A minibinder against an Acidobacteriota RNA 2',3'-cyclic phosphodiesterase

The target is an RNA 2',3'-cyclic phosphodiesterase from Acidobacteriota, possibly one domain of the full protein. The site is a largely helical surface bordered by loops.

Target sequence: MAKRMFIAVDLSKEARAAAAGMISAAEQDFPDAKVKWEFPAKLHLTLRFLGPVDDRKVAYVLNAVRTAATFTKLFNITLAGAGVFPNTRRPRVIWLGVREGREELTGLANGLEEALPAEYLQGEHREFSPHCTIGRIKAPESCRKLVHALEDRPFEPVSWTVNEIVLYESVLLPTGSVYSAIERVTLFLG

Starting binder sequence: MTLEEYEQIIEEKIARAYRDPEAQRTFLRAVREASNELGGKGDEEAYIELLAKILQREFAKLD

Computed backbone of the complex, before any changes:
């Protein structure tokens, strides 16, 4: 059996609440924008999407995750700024950015890429760009005002200490996808 | 060589790799090489033995 998996860093309770507040304000201020906003409980910082992982190879994925975690000390993240991918003319994804902690997240992502079995490295050829996806745009033309306002809309920076990375399973239910932690791996305490 | 001896080799290389970025990259690539070579077939003991052997070979090249 194969499970759909990804590796991520959780938001702190405070960062998740701040992101939820921004999502709520955007829904209220831009009701005509056709965006599928994420549930706050599902917000995270993705390090690597793996796709389907054969049950027999989960242990090798875990070995890679544990090794990358072994070489990373606890570090601070600051969530700050908002933007879109790929660009403001045809935006598809709305994100919150990472200011402090970008190098450490990039180091984790690179370590995973180097340690993971080769079959789980497909589709990731561009630079890793740390971010938290908060919404997916369904109709870009409906979002012009929202996208323009992202530059001026305040999102007060929120900081926390990252002490673990998580191997998640994503299960698609009739009501949407649900994330379940396979294993939480502590970073190096020093 | 025993399983415990292989594990000791791995722990020694972790300690070095933590302080040396080149050794760290070497370690990470050795994990992938061991996983690729076993291809889902080996047990944990086979992985530990293989990883230790790859690490010894690759770390020798750093010196």
């Amino acid at each position: 059996m194969a499970k759909r998996m990804f590796i991520a860093v959780d938001l702190s309770k405070e960062a998740r609440a701040a992101a939820a507040g921004m999502i709520s304000a955007a829904e209220q201020d831009f009701p005509d924008a056709k965006v599928k906003w994420e549930f706050p409980a599902k917000l995270h910082l993705t390090l690597r999407f793996l796709g389907p992982v054969d049950d027999r190879k989960v242990a090798y994925v875990l070995n890679a995750v544990r090794t990358a975690a072994t070489f990373t000390k606890l570090f601070n993240i600051t969530l700050a700024g908002a933007g879109v991918f790929p660009n403001t003319r045809r935006p598809r994804v709305i994100w919150l950015g990472v200011r402090e902690g970008r190098e450490e997240l990039t180091g984790l992502a690179n370590g995973l890429e180097e340690a993971l079995p080769a079959e789980y490295l497909q589709g990731e050829h561009r630079e890793f760009s740390p971010h938290c996806t908060i919404g997916r745009i369904k109709a870009p033309e409906s979002c012009r005002k929202l996208v323009h306002a992202l530059e001026d809309r305040p999102f007060e920076p929120v900081s926390w200490t990252v002490n673990e990375i998580v191997l998640y399973e994503s299960v698609l239910l009739p009501t949407g996808s649900v994330y379940s932690a396979i294993e939480r791996v502590t970073l190096f305490l020093g | 060589m025993t399983l415990e001896e292989y594990e000791q080799i791995i722990e020694e290389k972790i300690a070095r790799a933590y302080r040396d970025p080149e050794a760290q990259r070497t370690f990470l690539r050795a994990v992938r090489e061991a996983s690729n070579e076993l291809g889902g077939k080996g047990d944990e003991e086979a992985y530990i033995e293989l990883l230790a052997k790859i690490l010894q070979r690759e770390f020798a090249k750093l010196d």

On the target, Tyr60, Asn63, Thr67 and Phe71 line one face of a helix, with Phe188 and the stretch from Gly111 to Leu116 nearby. The 63-residue binder lays its second helix across this surface, supported by helices 1 and 3. All structures and binding effects here are computed rather than measured, so they may be mistaken. Each variant is made from the running best, initially the starting design, and a mutation is carried forward only if it improves on that design.

1. L38P changes a leucine in binder helix 2 that rests against the target's Tyr60. The L38P variant is predicted to bind far less strongly. The proline makes no lasting contact with the target. It also lacks the amide hydrogen needed for helical hydrogen bonding, so it may distort the end of the helix as well as giving up the tyrosine contact.

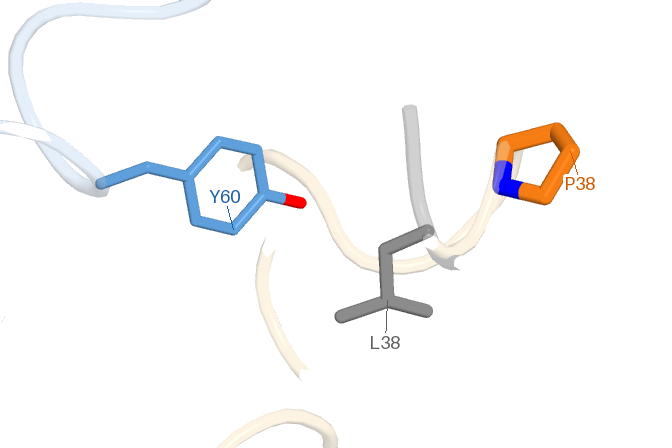
L38P beside target Tyr60, with the old side chain in gray, the new one in orange and the target residue in blue. Dashes in these pictures mark polar contacts in a single prediction; the text counts only contacts that most of the models share.

2. L28N alters binder helix 2, where Leu28 nestles among target Thr67, Phe71, Gly111, Glu114 and Ala115. In this variant, the modelled interaction with the target is greatly weakened. No reliable binding arrangement emerges. Asparagine is close to leucine in size, so the likely problem is burying a polar amide against a mostly nonpolar surface.

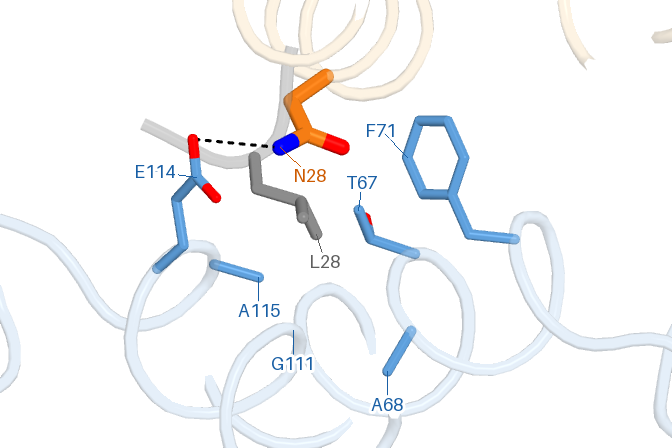
L28N among target Thr67, Ala68, Phe71, Gly111, Glu114 and Ala115.

3. Y47R replaces the tyrosine in binder helix 3 that lies against target Asn63. The predicted effect on target engagement is a large reduction relative to the running best. The binder can no longer be placed with confidence. A flexible, charged arginine is presumably a poor substitute for the flat packing surface of a ring.

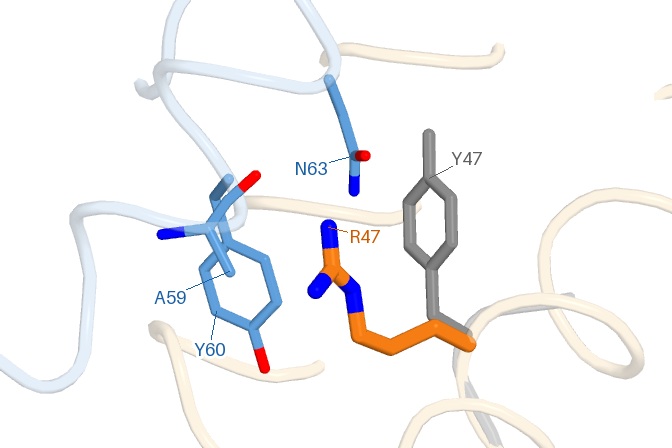
Y47R overlaid on the earlier pose, near target Ala59, Tyr60 and Asn63.

4. R32V changes an arginine in binder helix 2 that hydrogen bonds to the target backbone at Glu113 and Glu114 and runs along Glu114, Ala115 and Leu116. Binding under R32V is predicted to be severely impaired. The geometry of the complex becomes uncertain. Valine has neither the reach nor the hydrogen bond donors of arginine, and it is less comfortable in a helix, all of which could contribute.

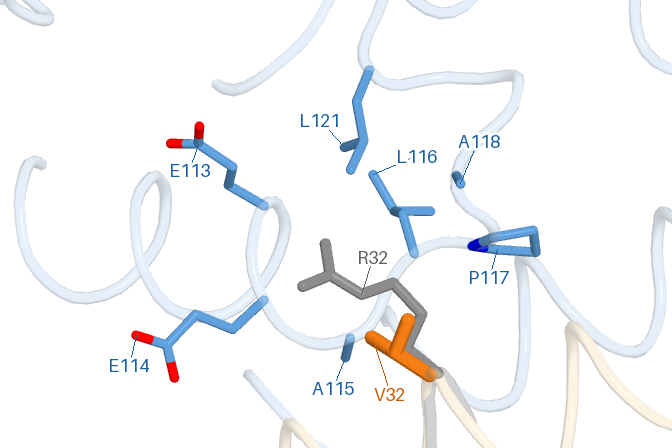
R32V overlaid on the earlier pose, with target Glu113 through Ala118 and Leu121.

5. Y47T puts threonine in place of the binder's helix 3 tyrosine, which contacts target Asn63. The Y47T variant is expected to bind less strongly. Thr47 only grazes target Tyr60 and Asn63, which suggests that it is too short to span the gap from helix 3.

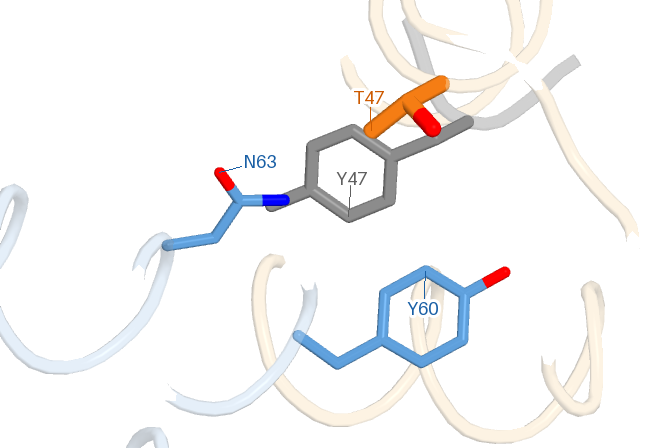
Y47T beside target Tyr60 and Asn63.

6. G40V adds a side chain in the binder loop after helix 2, where Gly40 merely brushes target Arg56, Lys57 and Tyr60. In this variant, the computed interaction is strengthened, and it becomes the running best. Val40 settles against Arg56 and Lys57. The backbone of binder Gly39 also gains a hydrogen bond to target Tyr60, while binder Leu38 loses its contact with that residue. The gain may come from valine meeting the aliphatic stems of the basic side chains, from the adjusted loop, or from both.

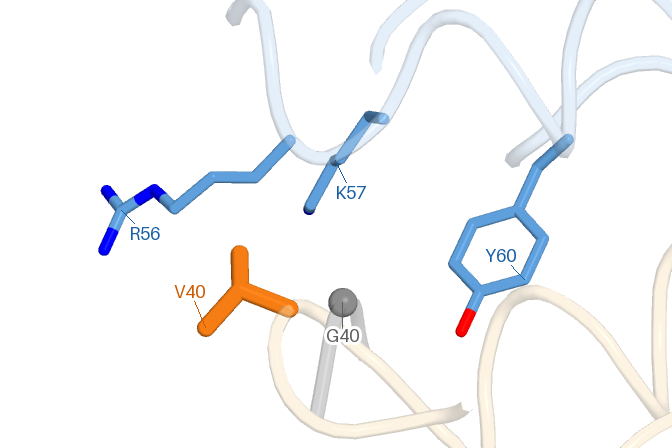
G40V with target Arg56, Lys57 and Tyr60.

7. L28D places an acid in binder helix 2, where leucine touches target Thr67, Phe71, Gly111, Glu114 and Ala115. Predicted target engagement falls far below that of the running best. The model finds no convincing placement for the binder. As with asparagine, the likely cost is stripping water from a polar group, this time a charged one.

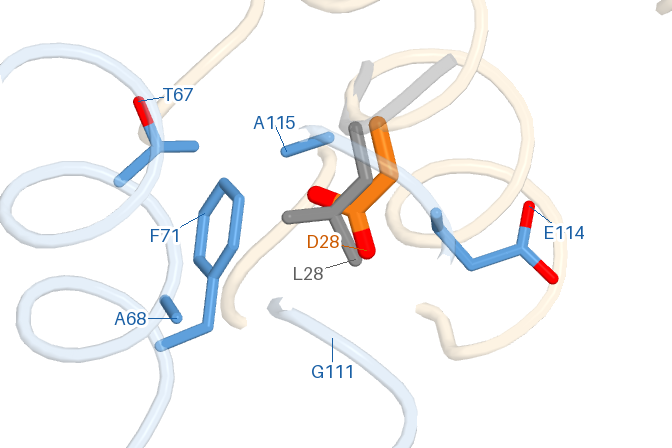
L28D overlaid on the earlier pose, among target Thr67, Phe71, Gly111, Glu114 and Ala115.

8. A17I enlarges an alanine in binder helix 1 that sits against target Phe71. Binding under A17I is predicted to be badly impaired. There is no trustworthy structure to inspect, but the space beside the ring may fit only a small group, so that a branched isoleucine pushes the surfaces apart.

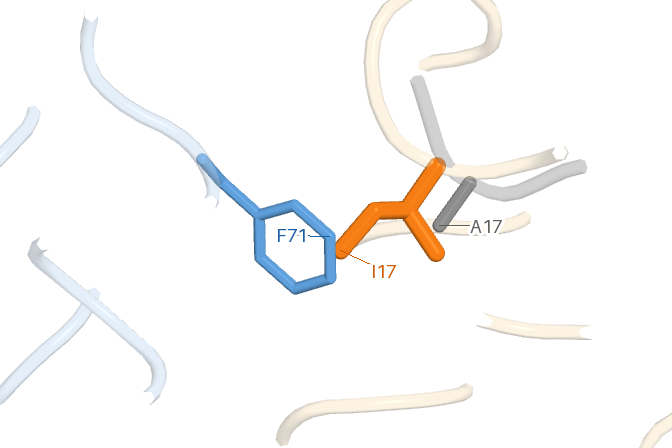
A17I overlaid on the earlier pose, beside target Phe71.

9. F27Q replaces the phenylalanine in binder helix 2 that covers target Thr67 and Phe71. The F27Q variant is expected to bind much less strongly. Its position on the target is unresolved. Glutamine probably cannot reproduce the broad nonpolar contact that one aromatic ring offers another.

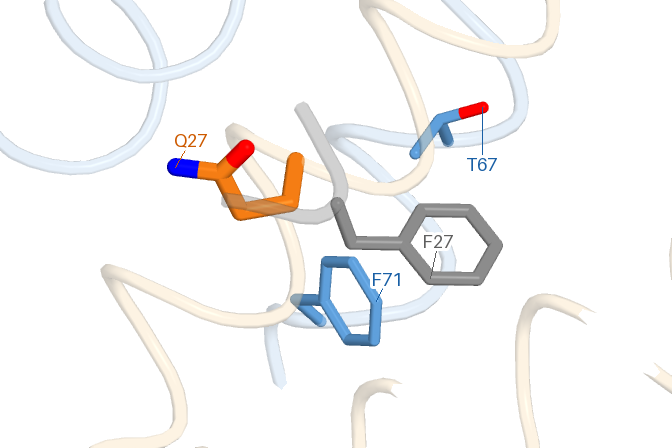
F27Q overlaid on the earlier pose, with target Thr67 and Phe71.

10. G39A adds a methyl group to the binder loop glycine whose backbone hydrogen bonds to target Tyr60. In this variant, the predicted interaction is sharply weakened. Ala39 touches target Lys57, and binder Leu38 takes over the backbone hydrogen bond and leans on Tyr60 again, but binder Val40 loses both Arg56 and Lys57. Glycine can adopt backbone angles that alanine disfavors, and the loop may need that freedom to present the valine.

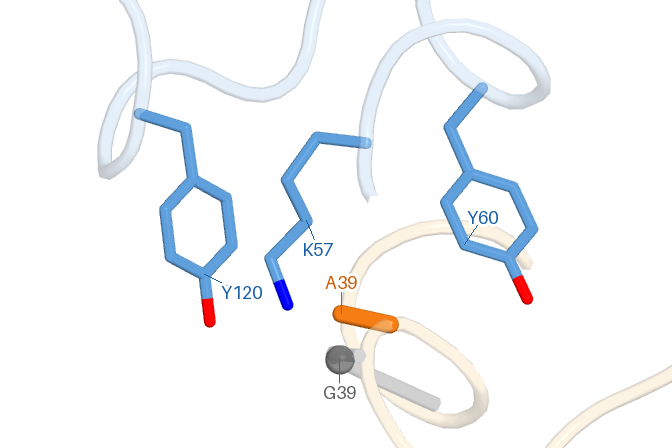
G39A with target Lys57, Tyr60 and Tyr120.

11. Y47S substitutes serine for the binder's helix 3 tyrosine, next to target Asn63. The computed effect on target engagement is a steep drop from the running best. No dependable complex is obtained. Since short polar residues and the long arginine all fare worse than tyrosine, the ring's shape seems to matter more than length or a hydroxyl alone.

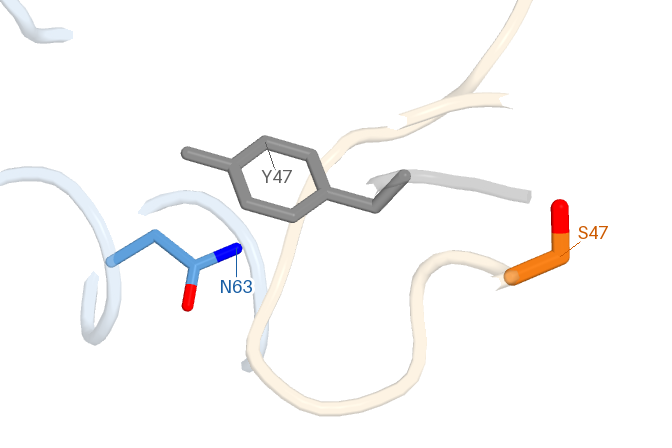
Y47S overlaid on the earlier pose, beside target Asn63.

12. Y18L changes a tyrosine in binder helix 1 that, in the running best, hydrogen bonds to the backbone of target Thr70 and contacts Thr70, Phe71 and Phe188. Binding under Y18L is predicted to improve, so the mutation joins G40V in the running best. Leu18 keeps both phenylalanines but gives up Thr70, and binder Arg29 loses its packing against target Glu114. These losses do not explain the gain. Perhaps leucine fits the rings better, or avoids the cost of partly burying a hydroxyl.

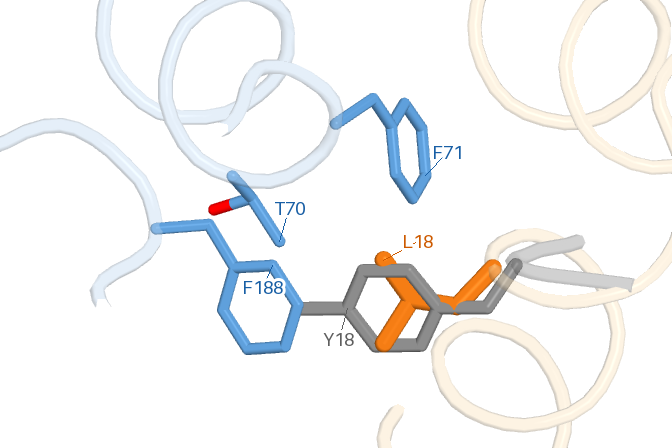
Y18L with target Thr70, Phe71 and Phe188.

13. L18E puts glutamate where the binder's new helix 1 leucine meets target Phe71 and Phe188. The L18E variant is predicted to bind far less strongly. It has no well-defined binding mode. The phenylalanine rings offer a carboxylate little in exchange for lost water, which is the likely reason.

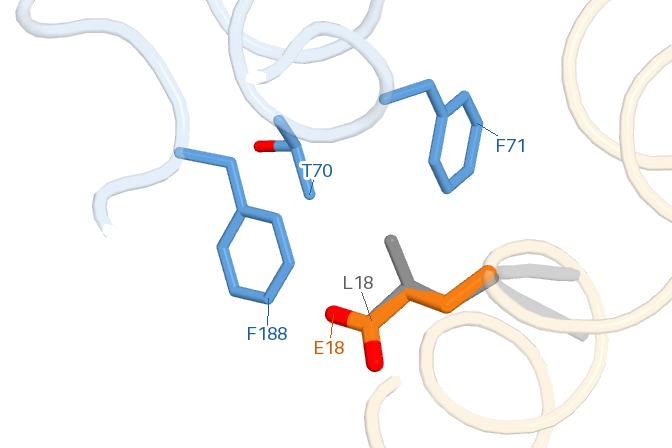
L18E overlaid on the earlier pose, with target Thr70, Phe71 and Phe188.

14. F27S exchanges the binder's helix 2 phenylalanine, lying against target Thr67 and Phe71, for serine. In this variant, the modelled interaction is much weaker. The binder's placement is again doubtful. Serine and glutamine differ in size yet fare alike, pointing to the loss of the large hydrophobic ring as the common cause.

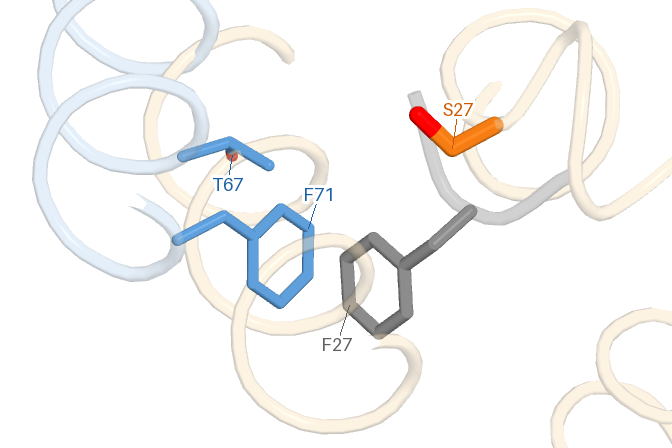
F27S overlaid on the earlier pose, with target Thr67 and Phe71.

15. L28N recurs, now alongside G40V and Y18L, with the binder's helix 2 leucine touching target Thr67, Phe71, Gly111 and Ala115. Predicted target engagement is greatly reduced relative to the running best. Once more the complex is poorly defined. The gains elsewhere apparently cannot compensate for a polar residue at this central position.

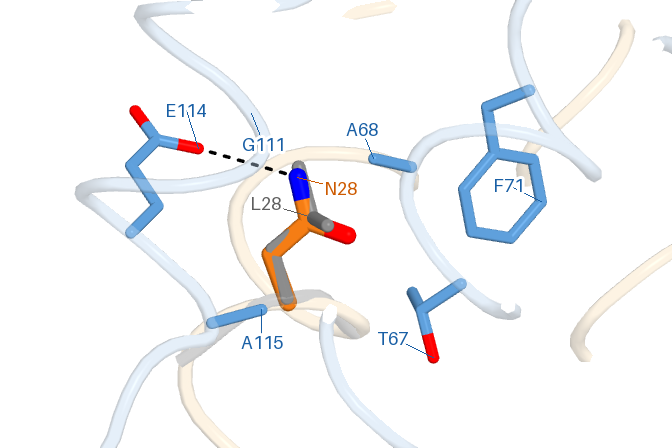
L28N surrounded by target Thr67, Ala68, Phe71, Gly111, Glu114 and Ala115.

16. L18V shortens the side chain in binder helix 1 that lies against target Phe71 and Phe188. Binding under L18V is predicted to be impaired. Val18 still reaches both rings, so the contact partners do not account for the drop. Valine may fill the space less snugly, and its beta-branching suits a helix less well.

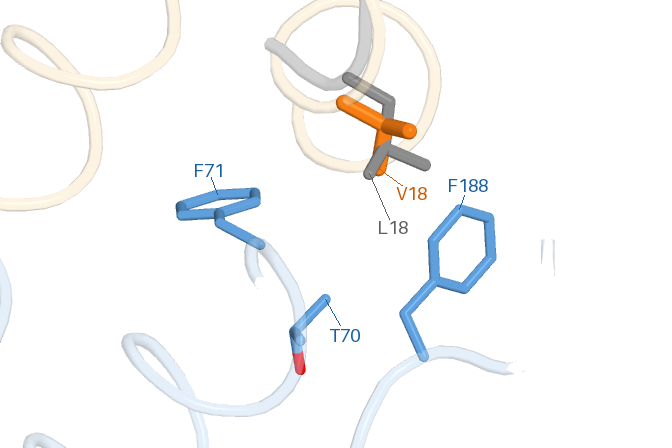
L18V with target Thr70, Phe71 and Phe188.

17. N36D converts an amide to an acid in binder helix 2, where Asn36 hydrogen bonds to the backbone of target Ala118. The N36D variant is expected to bind more strongly, and it becomes the running best. Asp36 retains the hydrogen bond, while binder Val31 loses a contact with target Asn63. No new contact explains the improvement, though a carboxylate may be a better acceptor for the backbone NH than a neutral amide.

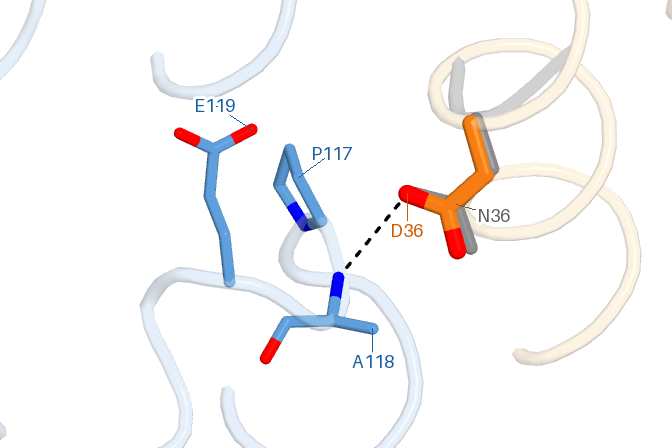
N36D beside target Pro117, Ala118 and Glu119.

18. V40R replaces the binder loop valine that rests on target Arg56 and Lys57. Computed target engagement is comparable to that of the running best, so valine stays. Arg40 forms a salt bridge with target Asp54 and still lies against Arg56, but its positive charge comes close to those of Arg56 and Lys57. The attraction and repulsion may roughly cancel.

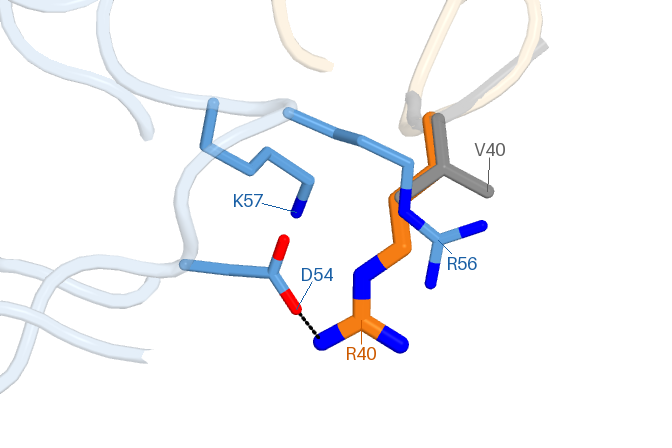
V40R with target Asp54, Arg56 and Lys57.

The best design overall is Y18L+N36D+G40V. It is predicted to bind far better than the starting design, and its interface is modelled with confidence.

Final binder sequence: MTLEEYEQIIEEKIARALRDPEAQRTFLRAVREASDELGVKGDEEAYIELLAKILQREFAKLD

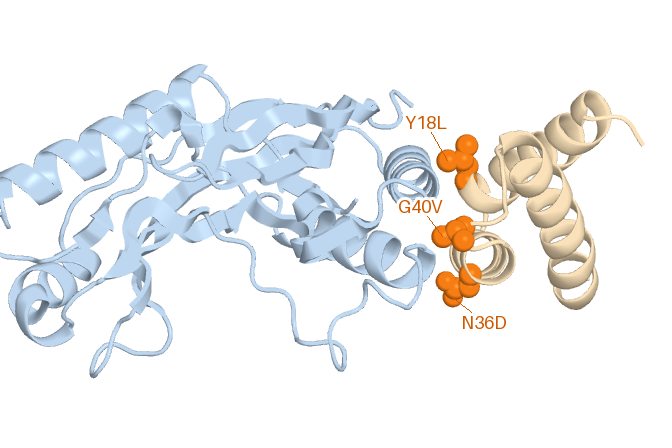
The final complex, with the target in pale blue, the binder in pale orange and the Y18L+N36D+G40V side chains as orange spheres.

Against this target, the predictions favor a closely fitted hydrophobic center around the target's Thr67, Phe71, Ala115 and Phe188. On the binder, that means leucine at 28, phenylalanine at 27, a small alanine at 17, and leucine in preference to tyrosine or valine at 18. Binder Gln24, Val31 and Ser35 add packing, and Arg29 forms a salt bridge with target Glu114, but no variant tests their importance.

Around that center, the predictions favor the binder's long Arg32 and acidic Asp36, which hydrogen bond to the target backbone at Glu113 and Ala118 respectively, and its aromatic Tyr47 against target Tyr60 and Asn63. In the binder loop, they favor glycine at 39 followed by a side chain that reaches target Arg56, with valine and arginine doing about equally well. They argue against glutamate at binder position 18, polar replacements at 27 or 28, added bulk at 17 or 39, proline at 38, valine at 32, and trading the ring at 47 for a short or charged side chain.